Researcher: The surface this nanobody covers is mostly helical, with an acidic stretch, a pair of histidines and a hydrophobic patch. It belongs to a SiaC family regulatory phosphoprotein domain-containing protein from Bacteroidales.

The target sequence is: MVNEEKITELADLYIPATTETPEIKCEINSGRIMMVGNLIPSDPQSFLAPVNRWLQSYAANYSPKTITVEFYLTFINGCSEHHLGKFLKHLEDIHLNGLPVRVICHYENEDLDMKEWGKDLSLALRMPIELIEIN

The starting binder is: QLQLVESGGGLVQAGGSLRLSCTASGDTGPVGWFRQGPGKEREFVAYIRSALGVTYYADSVKGRFTISRDNAKNTLYLQMNSLKSEDTAVYYCAANFYRRRGRADVWGKGTRVTVSS

The two are predicted to dock like this:
Amino acid sequence: MVNEEKITELADLYIPATTETPEIKCEINSGRIMMVGNLIPSDPQSFLAPVNRWLQSYAANYSPKTITVEFYLTFINGCSEHHLGKFLKHLEDIHLNGLPVRVICHYENEDLDMKEWGKDLSLALRMPIELIEIN
Amino acid sequence: QLQLVESGGGLVQAGGSLRLSCTASGDTGPVGWFRQGPGKEREFVAYIRSALGVTYYADSVKGRFTISRDNAKNTLYLQMNSLKSEDTAVYYCAANFYRRRGRADVWGKGTRVTVSS
Repeated sequence: MVNEEKITELADLYIPATTETPEIKCEINSGRIMMVGNLIPSDPQSFLAPVNRWLQSYAANYSPKTITVEFYLTFINGCSEHHLGKFLKHLEDIHLNGLPVRVICHYENEDLDMKEWGKDLSLALRMPIELIEIN
Repeated sequence: QLQLVESGGGLVQAGGSLRLSCTASGDTGPVGWFRQGPGKEREFVAYIRSALGVTYYADSVKGRFTISRDNAKNTLYLQMNSLKSEDTAVYYCAANFYRRRGRADVWGKGTRVTVSS
């Protein structure tokens, strides 16, 4: 009953990449959220806000088999890491409330800091997190 | 501009304890402690990832040091127990860093810890 007021018009979300911000794709039909590039904006909370709003609406109004989040991030600055962490905790809540979520963290084989970030996500969060090395 | 202010350093006898504090002016990613002993390079001690709560310690301090955070005060603590003379160093609070590279966006001015034998 509650979701009937929220079904008005969620659309796929696309944000093109810049030198400081990743390309973002959020797809209704696949349940896929993809981030590619650098995440170093001056205001990461404002940058991630539309992705968080999309996720909230999507999880409230759709029943995909799973939500798949794919990261191909090359740099994450500290303030962005804080806010991306909050986004990931939102995903964890969705997962624990019954809508399956999985996260795939791609990292370059020489990027030990990104690998450590991915390992820390796996330790901190109760949802499937895969770490995939990219050559 | 993110700023970090350390306090709590001092002189302590070997086997003793000391608690360091670091207050941050804003949100951080990884935040923690490095130290630099006399004539040595700065080395990693411990960190916490603010949103995730994950902690990590250098092997030389595991079991003796505990890092924690008071989110309401935006303050990071390092509880140092069973102190040894080799723990003598200037301790720096650092934020938004990659521990393997020893680099950070923001450093505090440091607080001196001296452990006497």

Modeller: All structures and outcomes here are computed predictions, with no experimental check. Numbering runs sequentially along each chain and follows no antibody scheme.

Researcher: Binder Val54 rests against target Asp120 and Ala124. What does Val54 to Tyr do?

Modeller: The variant is a poorer predicted binder than the start, and it has no reliable placement on the target. The site may be too tight for an aromatic ring.

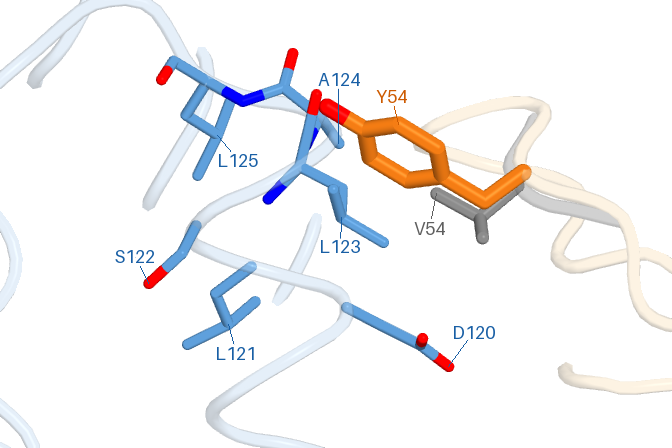
Val54 to Tyr is overlaid on the earlier pose near target Asp120 and Ala124, with the old side chain gray, the new one orange and target residues blue. Each close-up shows one of several predicted models, with close polar atoms joined by dashes; the text follows the consensus of the predictions, so the two can differ.

Researcher: What about Asp105 to Asn, at a binder residue that only grazes target Gly78?

Modeller: It ranks lower than the start, with no dependable bound structure. So slight a contact does not explain the result.

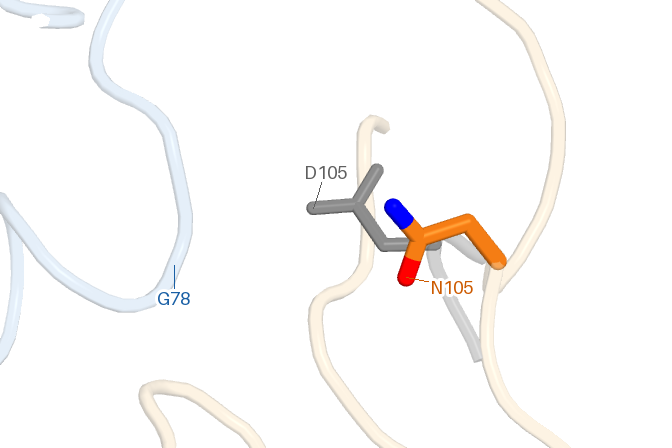
Asp105 to Asn is shown with target Gly78.

Researcher: Binder Arg49 forms salt bridges with target Glu81 and Asp120 and lies against Trp117 and Asp120. How does Arg49 to Lys fare?

Modeller: Predicted binding is reduced, and the docking becomes uncertain. Lysine keeps the charge, but its single amine probably cannot span two carboxylates and cover a tryptophan as arginine's broad, flat guanidinium group can.

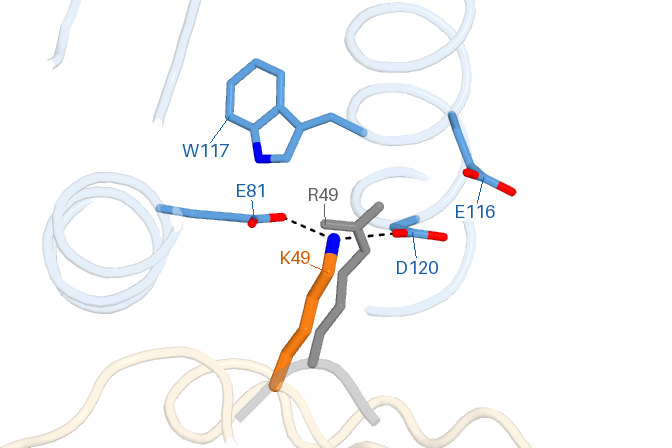
Arg49 to Lys is shown among target Glu81, Glu116, Trp117 and Asp120.

Researcher: Binder Arg100 has a salt bridge to target Glu116. What follows from Arg100 to Glu?

Modeller: This is a better predicted binder and becomes the running best. Glu100 sits against target Leu112 and makes a backbone hydrogen bond to target Glu116. That glutamate also gains a hydrogen bond from binder Tyr47 and a salt bridge from binder Arg49. Binder Tyr98 now hydrogen-bonds to target Glu81, while binder Asn96 leaves target Gly78. Removing one of three consecutive arginines may let the loop settle better, which need not mean that the site favors an acid.

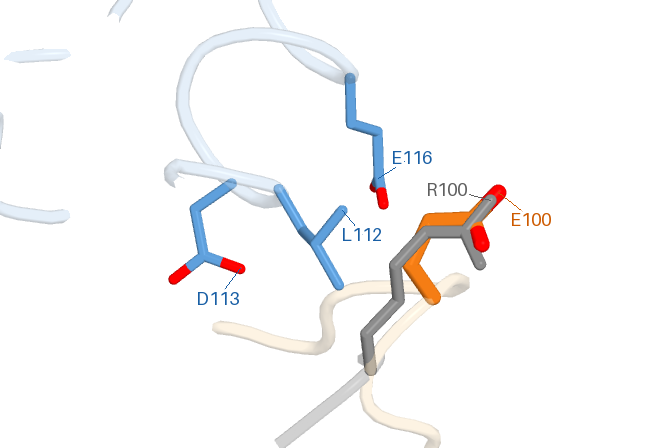
Arg100 to Glu is shown beside target Leu112, Asp113 and Glu116.

Researcher: With Glu100 carried forward, what about Ala51 to Lys? The binder's alanine touches target His82 and Gly85.

Modeller: That is expected to be a much weaker binder, and no convincing complex emerges. A methyl group can nestle against a helix at a glycine, where a long, charged side chain probably has no room.

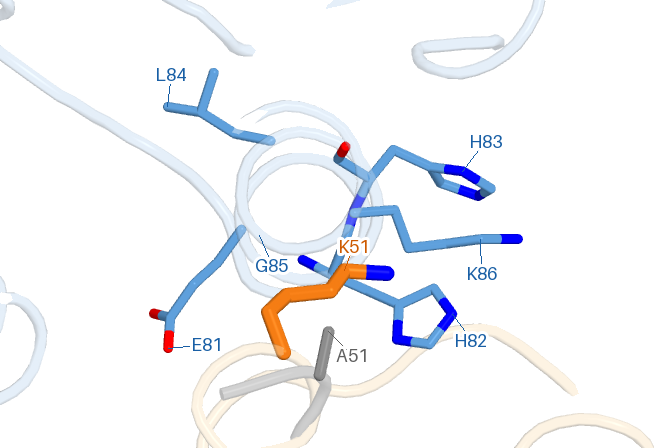
Ala51 to Lys is overlaid on the earlier pose near target His82, Gly85 and Lys86.

Researcher: Binder Asp27 leans on target His82 and hydrogen-bonds to His83. What happens with Asp27 to Ser?

Modeller: It ranks far lower than the running best and cannot be placed with confidence. Serine may be too short to reach His83, and it lacks the charge that makes aspartate a good hydrogen-bond acceptor.

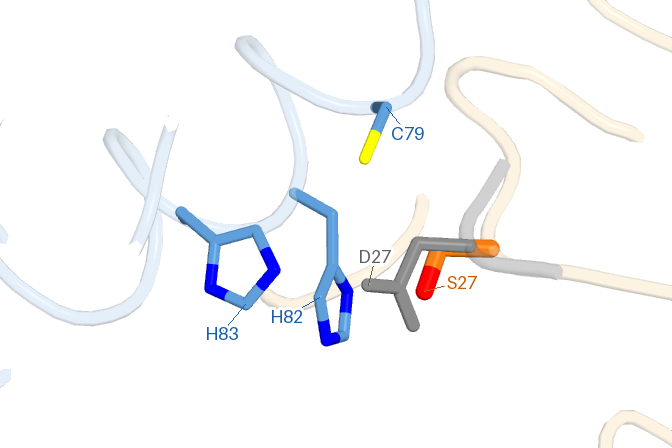
Asp27 to Ser is shown with target Cys79, His82 and His83.

Researcher: Binder Gly29 and target Gly78 share a hydrogen bond between their backbones. What does Gly29 to Thr do?

Modeller: The change is predicted to be very damaging, leaving no trustworthy pose. The two main chains come close here, and a branched side chain could force them apart.

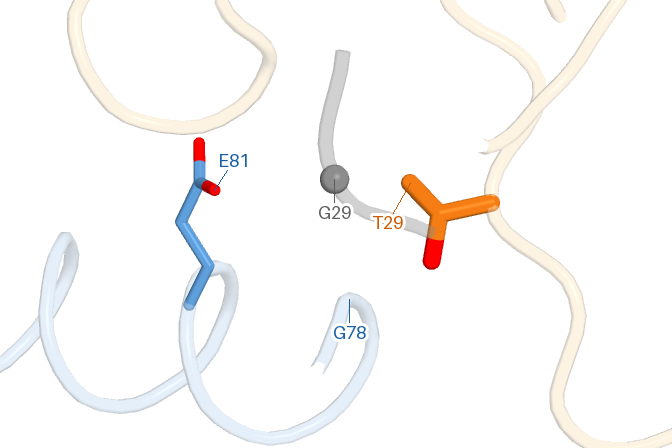
Gly29 to Thr is overlaid on the earlier pose beside target Gly78 and Glu81.

Researcher: And Asp27 to Leu, at the binder's contact with target His82 and His83?

Modeller: Predicted binding is greatly reduced, and the bound arrangement is unresolved. Leucine branches much as aspartate does, but its side chain cannot hydrogen-bond, which suggests that filling the space is not enough.

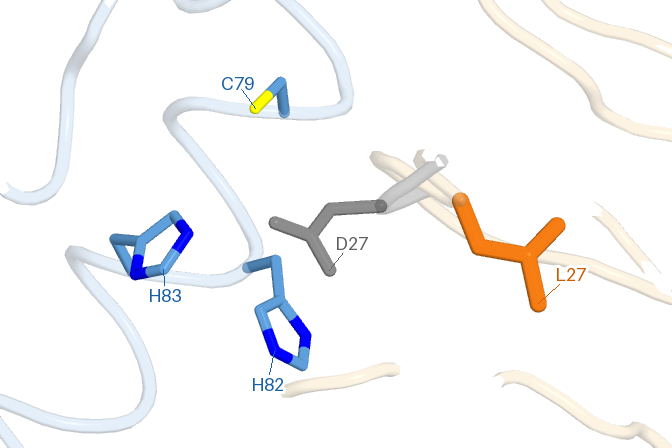
Asp27 to Leu is overlaid on the earlier pose by target Cys79, His82 and His83.

Researcher: Binder Ser50 hydrogen-bonds to target His82. How does Ser50 to Ile compare?

Modeller: It ranks higher, so Ile50 joins Glu100 in the running best. The isoleucine lies against His82, and nonpolar contact with the ring may be worth more than a hydrogen bond that water can also supply. The gain comes even though binder Tyr47 and Arg49 lose their bonds to target Glu116 and binder Leu52 leaves target Asp120.

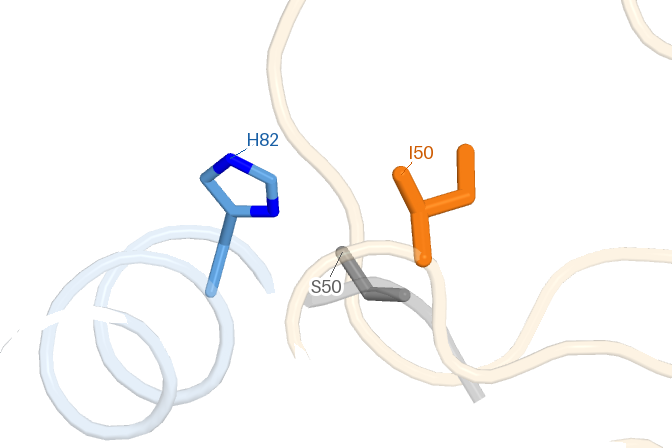
Ser50 to Ile is shown next to target His82.

Researcher: Binder Asp27 now touches target Cys79 as well as His82, and still bonds to His83. What about Asp27 to Asn?

Modeller: The result is a poorer predicted binder. Of those contacts, Asn27 keeps only His82. Binder Ile50 slips off that histidine, while binder Arg49 regains its salt bridge to target Glu116. Since asparagine is nearly the same size as aspartate, the carboxylate itself seems to matter.

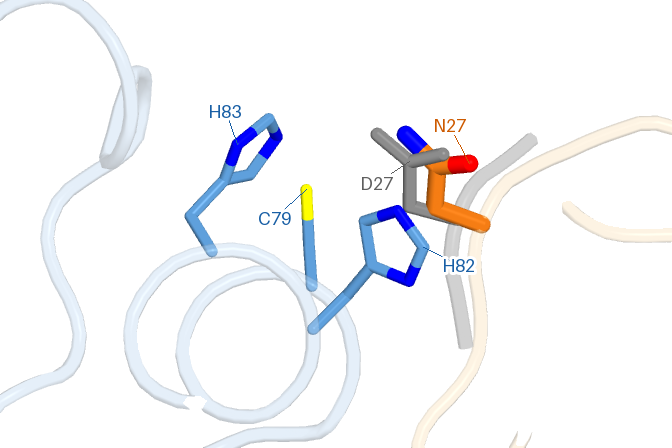
Asp27 to Asn is shown with target Cys79, His82 and His83.

Researcher: Gly29 to Ala adds a methyl group where the binder's backbone bonds to target Gly78. What is the outcome?

Modeller: It is expected to be a far weaker binder, with no clear position on the target. As with threonine, there may be no space for a side chain, or the loop may need backbone angles that only glycine adopts easily.

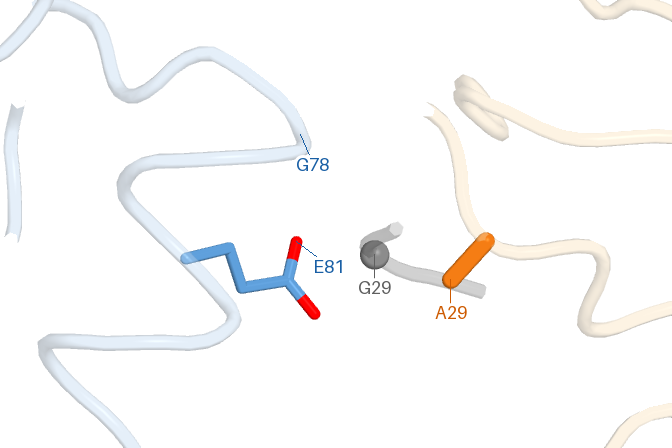
Gly29 to Ala is overlaid on the earlier pose beside target Gly78 and Glu81.

Researcher: What does Arg49 to Asn do, where the binder's arginine bridges target Glu81 and Asp120 and covers Trp117?

Modeller: That variant ranks far lower. Asn49 hydrogen-bonds to Glu81, but the salt bridges and the tryptophan contact are gone. Binder Val54 picks up target Ala124, and binder Ile50 loses target His82. Together with the lysine trial, this suggests that the position needs arginine's reach and shape as well as its charge.

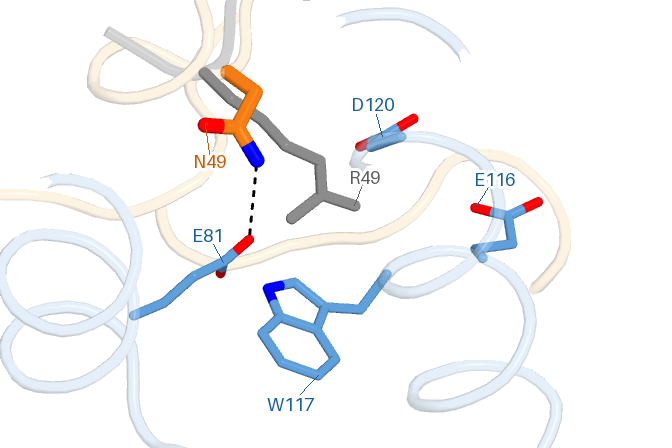
Arg49 to Asn is shown among target Glu81, Glu116, Trp117 and Asp120.

Researcher: Binder Leu52 nestles against target Gly85, Leu121 and Leu125. How does Leu52 to Trp fare?

Modeller: Predicted binding is sharply reduced, and no well-defined complex forms in the model. The patch is hydrophobic, but the rigid indole is probably too bulky to fit without shifting the binder.

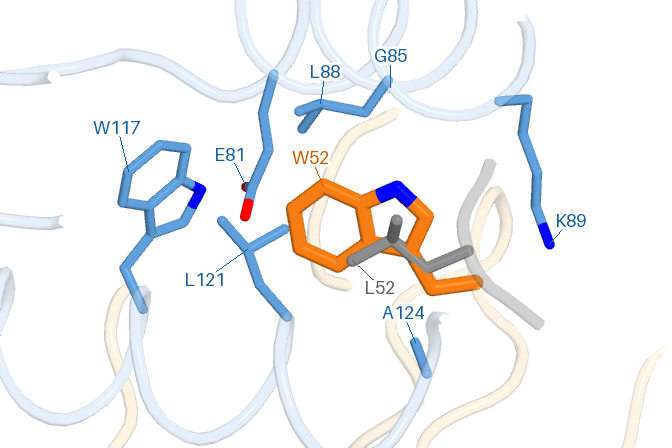
Leu52 to Trp is shown near target Gly85, Leu88, Trp117, Leu121 and Ala124.

Researcher: In the running best, binder Glu100 lies near target Glu116, which is also negatively charged. What about Glu100 to Tyr?

Modeller: Predicted binding is greatly improved, and the running best now carries Tyr100 with Ile50. The tyrosine lies across target Leu112, Asp113 and Glu116, with a backbone hydrogen bond to Asp113. Binder Thr28 gains a backbone hydrogen bond to target His82, although binder Ile50 no longer touches it, and binder Tyr47 settles against target Glu116 and Asp120. The neutral ring probably relieves charge repulsion and offers a broader packing surface than either glutamate or arginine.

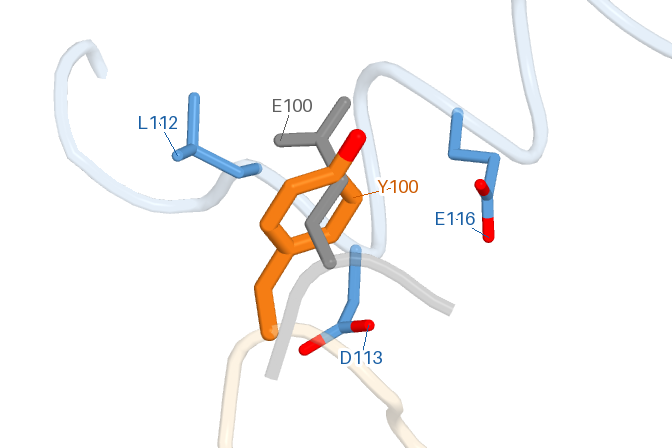
Glu100 to Tyr is shown with target Leu112, Asp113 and Glu116, the old binder overlaid on the new pose.

Researcher: With Tyr100 in place, binder Leu52 touches target Leu121 and Leu125. What does Leu52 to Trp do in this setting?

Modeller: It ranks lower than the running best. Here the tryptophan does find a place, against target Glu81, Gly85, Trp117, Leu121 and Ala124. Binder Arg101 also bonds to the backbone of target Thr74, and binder Arg103 meets target Phe75. However, binder Asp27 and Thr28 lose their contacts with target His82, and binder Gly29 loses its bond to target Gly78. Making room for the ring seems to pull that loop away, so a residue can gain contacts at the expense of the whole interface.

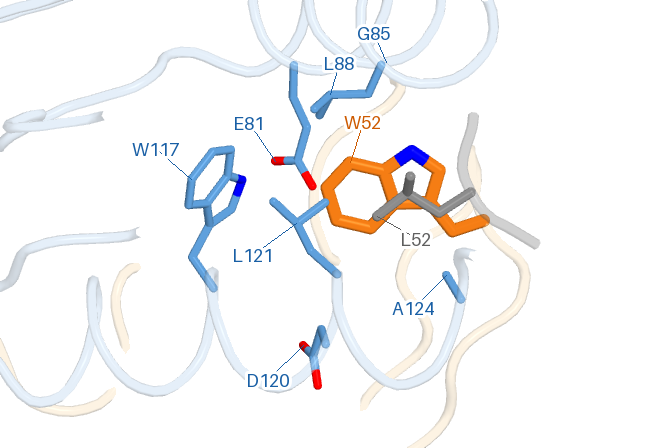
Leu52 to Trp is shown among target Glu81, Gly85, Trp117, Leu121 and Ala124.

Researcher: And Gly29 to Pro, at the binder's main-chain link to target Gly78?

Modeller: This is a much poorer predicted binder, with no credible docked structure. Proline adds bulk, restricts the backbone and removes its amide hydrogen. Since alanine and threonine keep that hydrogen, space or backbone shape is the likelier common cause.

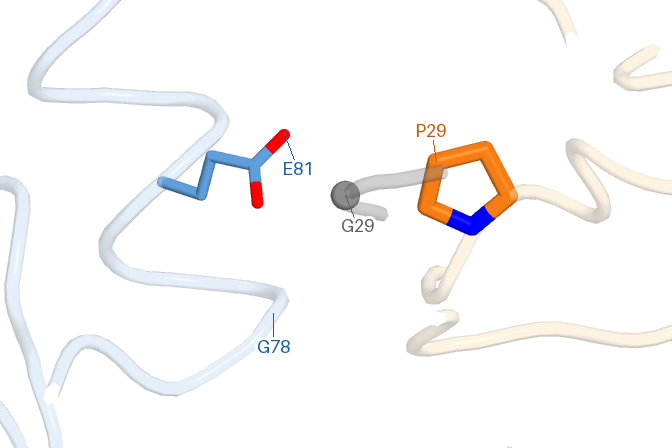
Gly29 to Pro is overlaid on the earlier pose beside target Gly78 and Glu81.

Researcher: Binder Asp27 still rests on target His82 and bonds to His83. How does Asp27 to Ser fare alongside binder Ile50 and Tyr100?

Modeller: It is predicted to be damaging. Ser27 makes no lasting contact with the target. Binder Thr28 loses its bond to target His82, and binder Ala51 leaves target His82 and Gly85, though binder Leu52 gains target Asp120. The aspartate appears to hold this whole edge of the interface in place.

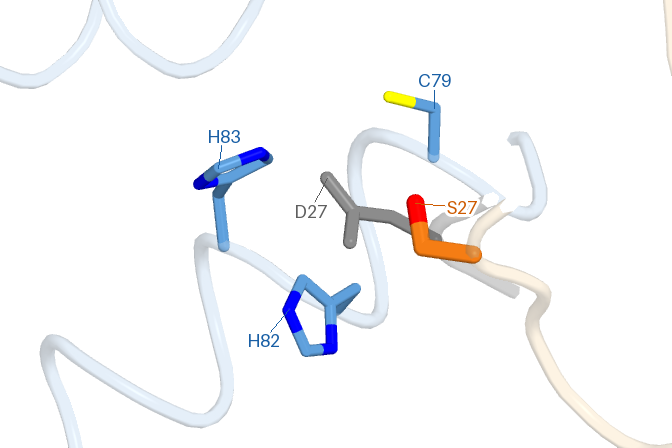
Asp27 to Ser is shown beside target Cys79, His82 and His83.

Researcher: Which design ranks highest overall?

Modeller: The one that differs from the start by Ser50 to Ile and Arg100 to Tyr. It is expected to be a far stronger binder than the start, and its interface is predicted with confidence.

Its sequence is: QLQLVESGGGLVQAGGSLRLSCTASGDTGPVGWFRQGPGKEREFVAYIRIALGVTYYADSVKGRFTISRDNAKNTLYLQMNSLKSEDTAVYYCAANFYRYRGRADVWGKGTRVTVSS

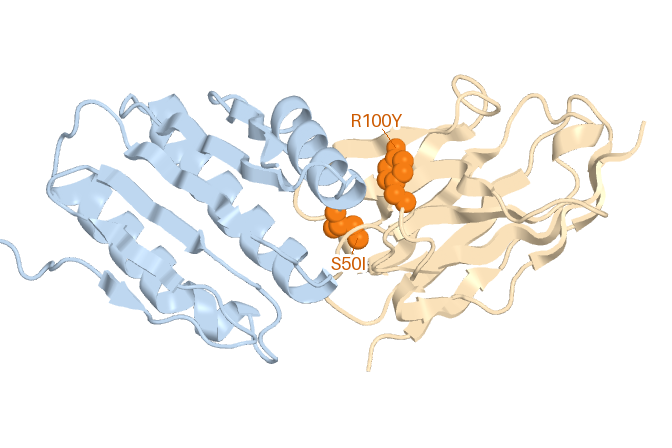
The whole final complex is shown with the target pale blue, the binder pale orange and the changed side chains, Ile50 and Tyr100, as orange spheres.

Researcher: What does this target want from a binder?

Modeller: The predictions favor well-placed arginines facing its acidic residues. Binder Arg49 pairs with target Glu81, Glu116 and Asp120 while covering Trp117, and neither lysine nor asparagine substitutes for it. Binder Arg99 pairs with target Glu116, and binder Arg101 with target Asp111 and Asp113, though no trial tests those two arginines. Between them, at position 100, a neutral aromatic ring ranks above either charged residue tried.

Near the target's histidines, the predictions favor a carboxylate at binder position 27, glycine at 29 for a close backbone approach, and a small side chain at 51. Isoleucine ranks above serine at 50, although its histidine contact does not persist in the best design. At the hydrophobic patch, the binder's modestly sized Leu52 and Val54 are preferred.

The changes to avoid in the binder, on these predictions, are adding a side chain at 29, putting bulky residues at 51, 52 or 54, and giving up Asp27 or Arg49. Asp105 is also better kept, for reasons the contacts do not reveal.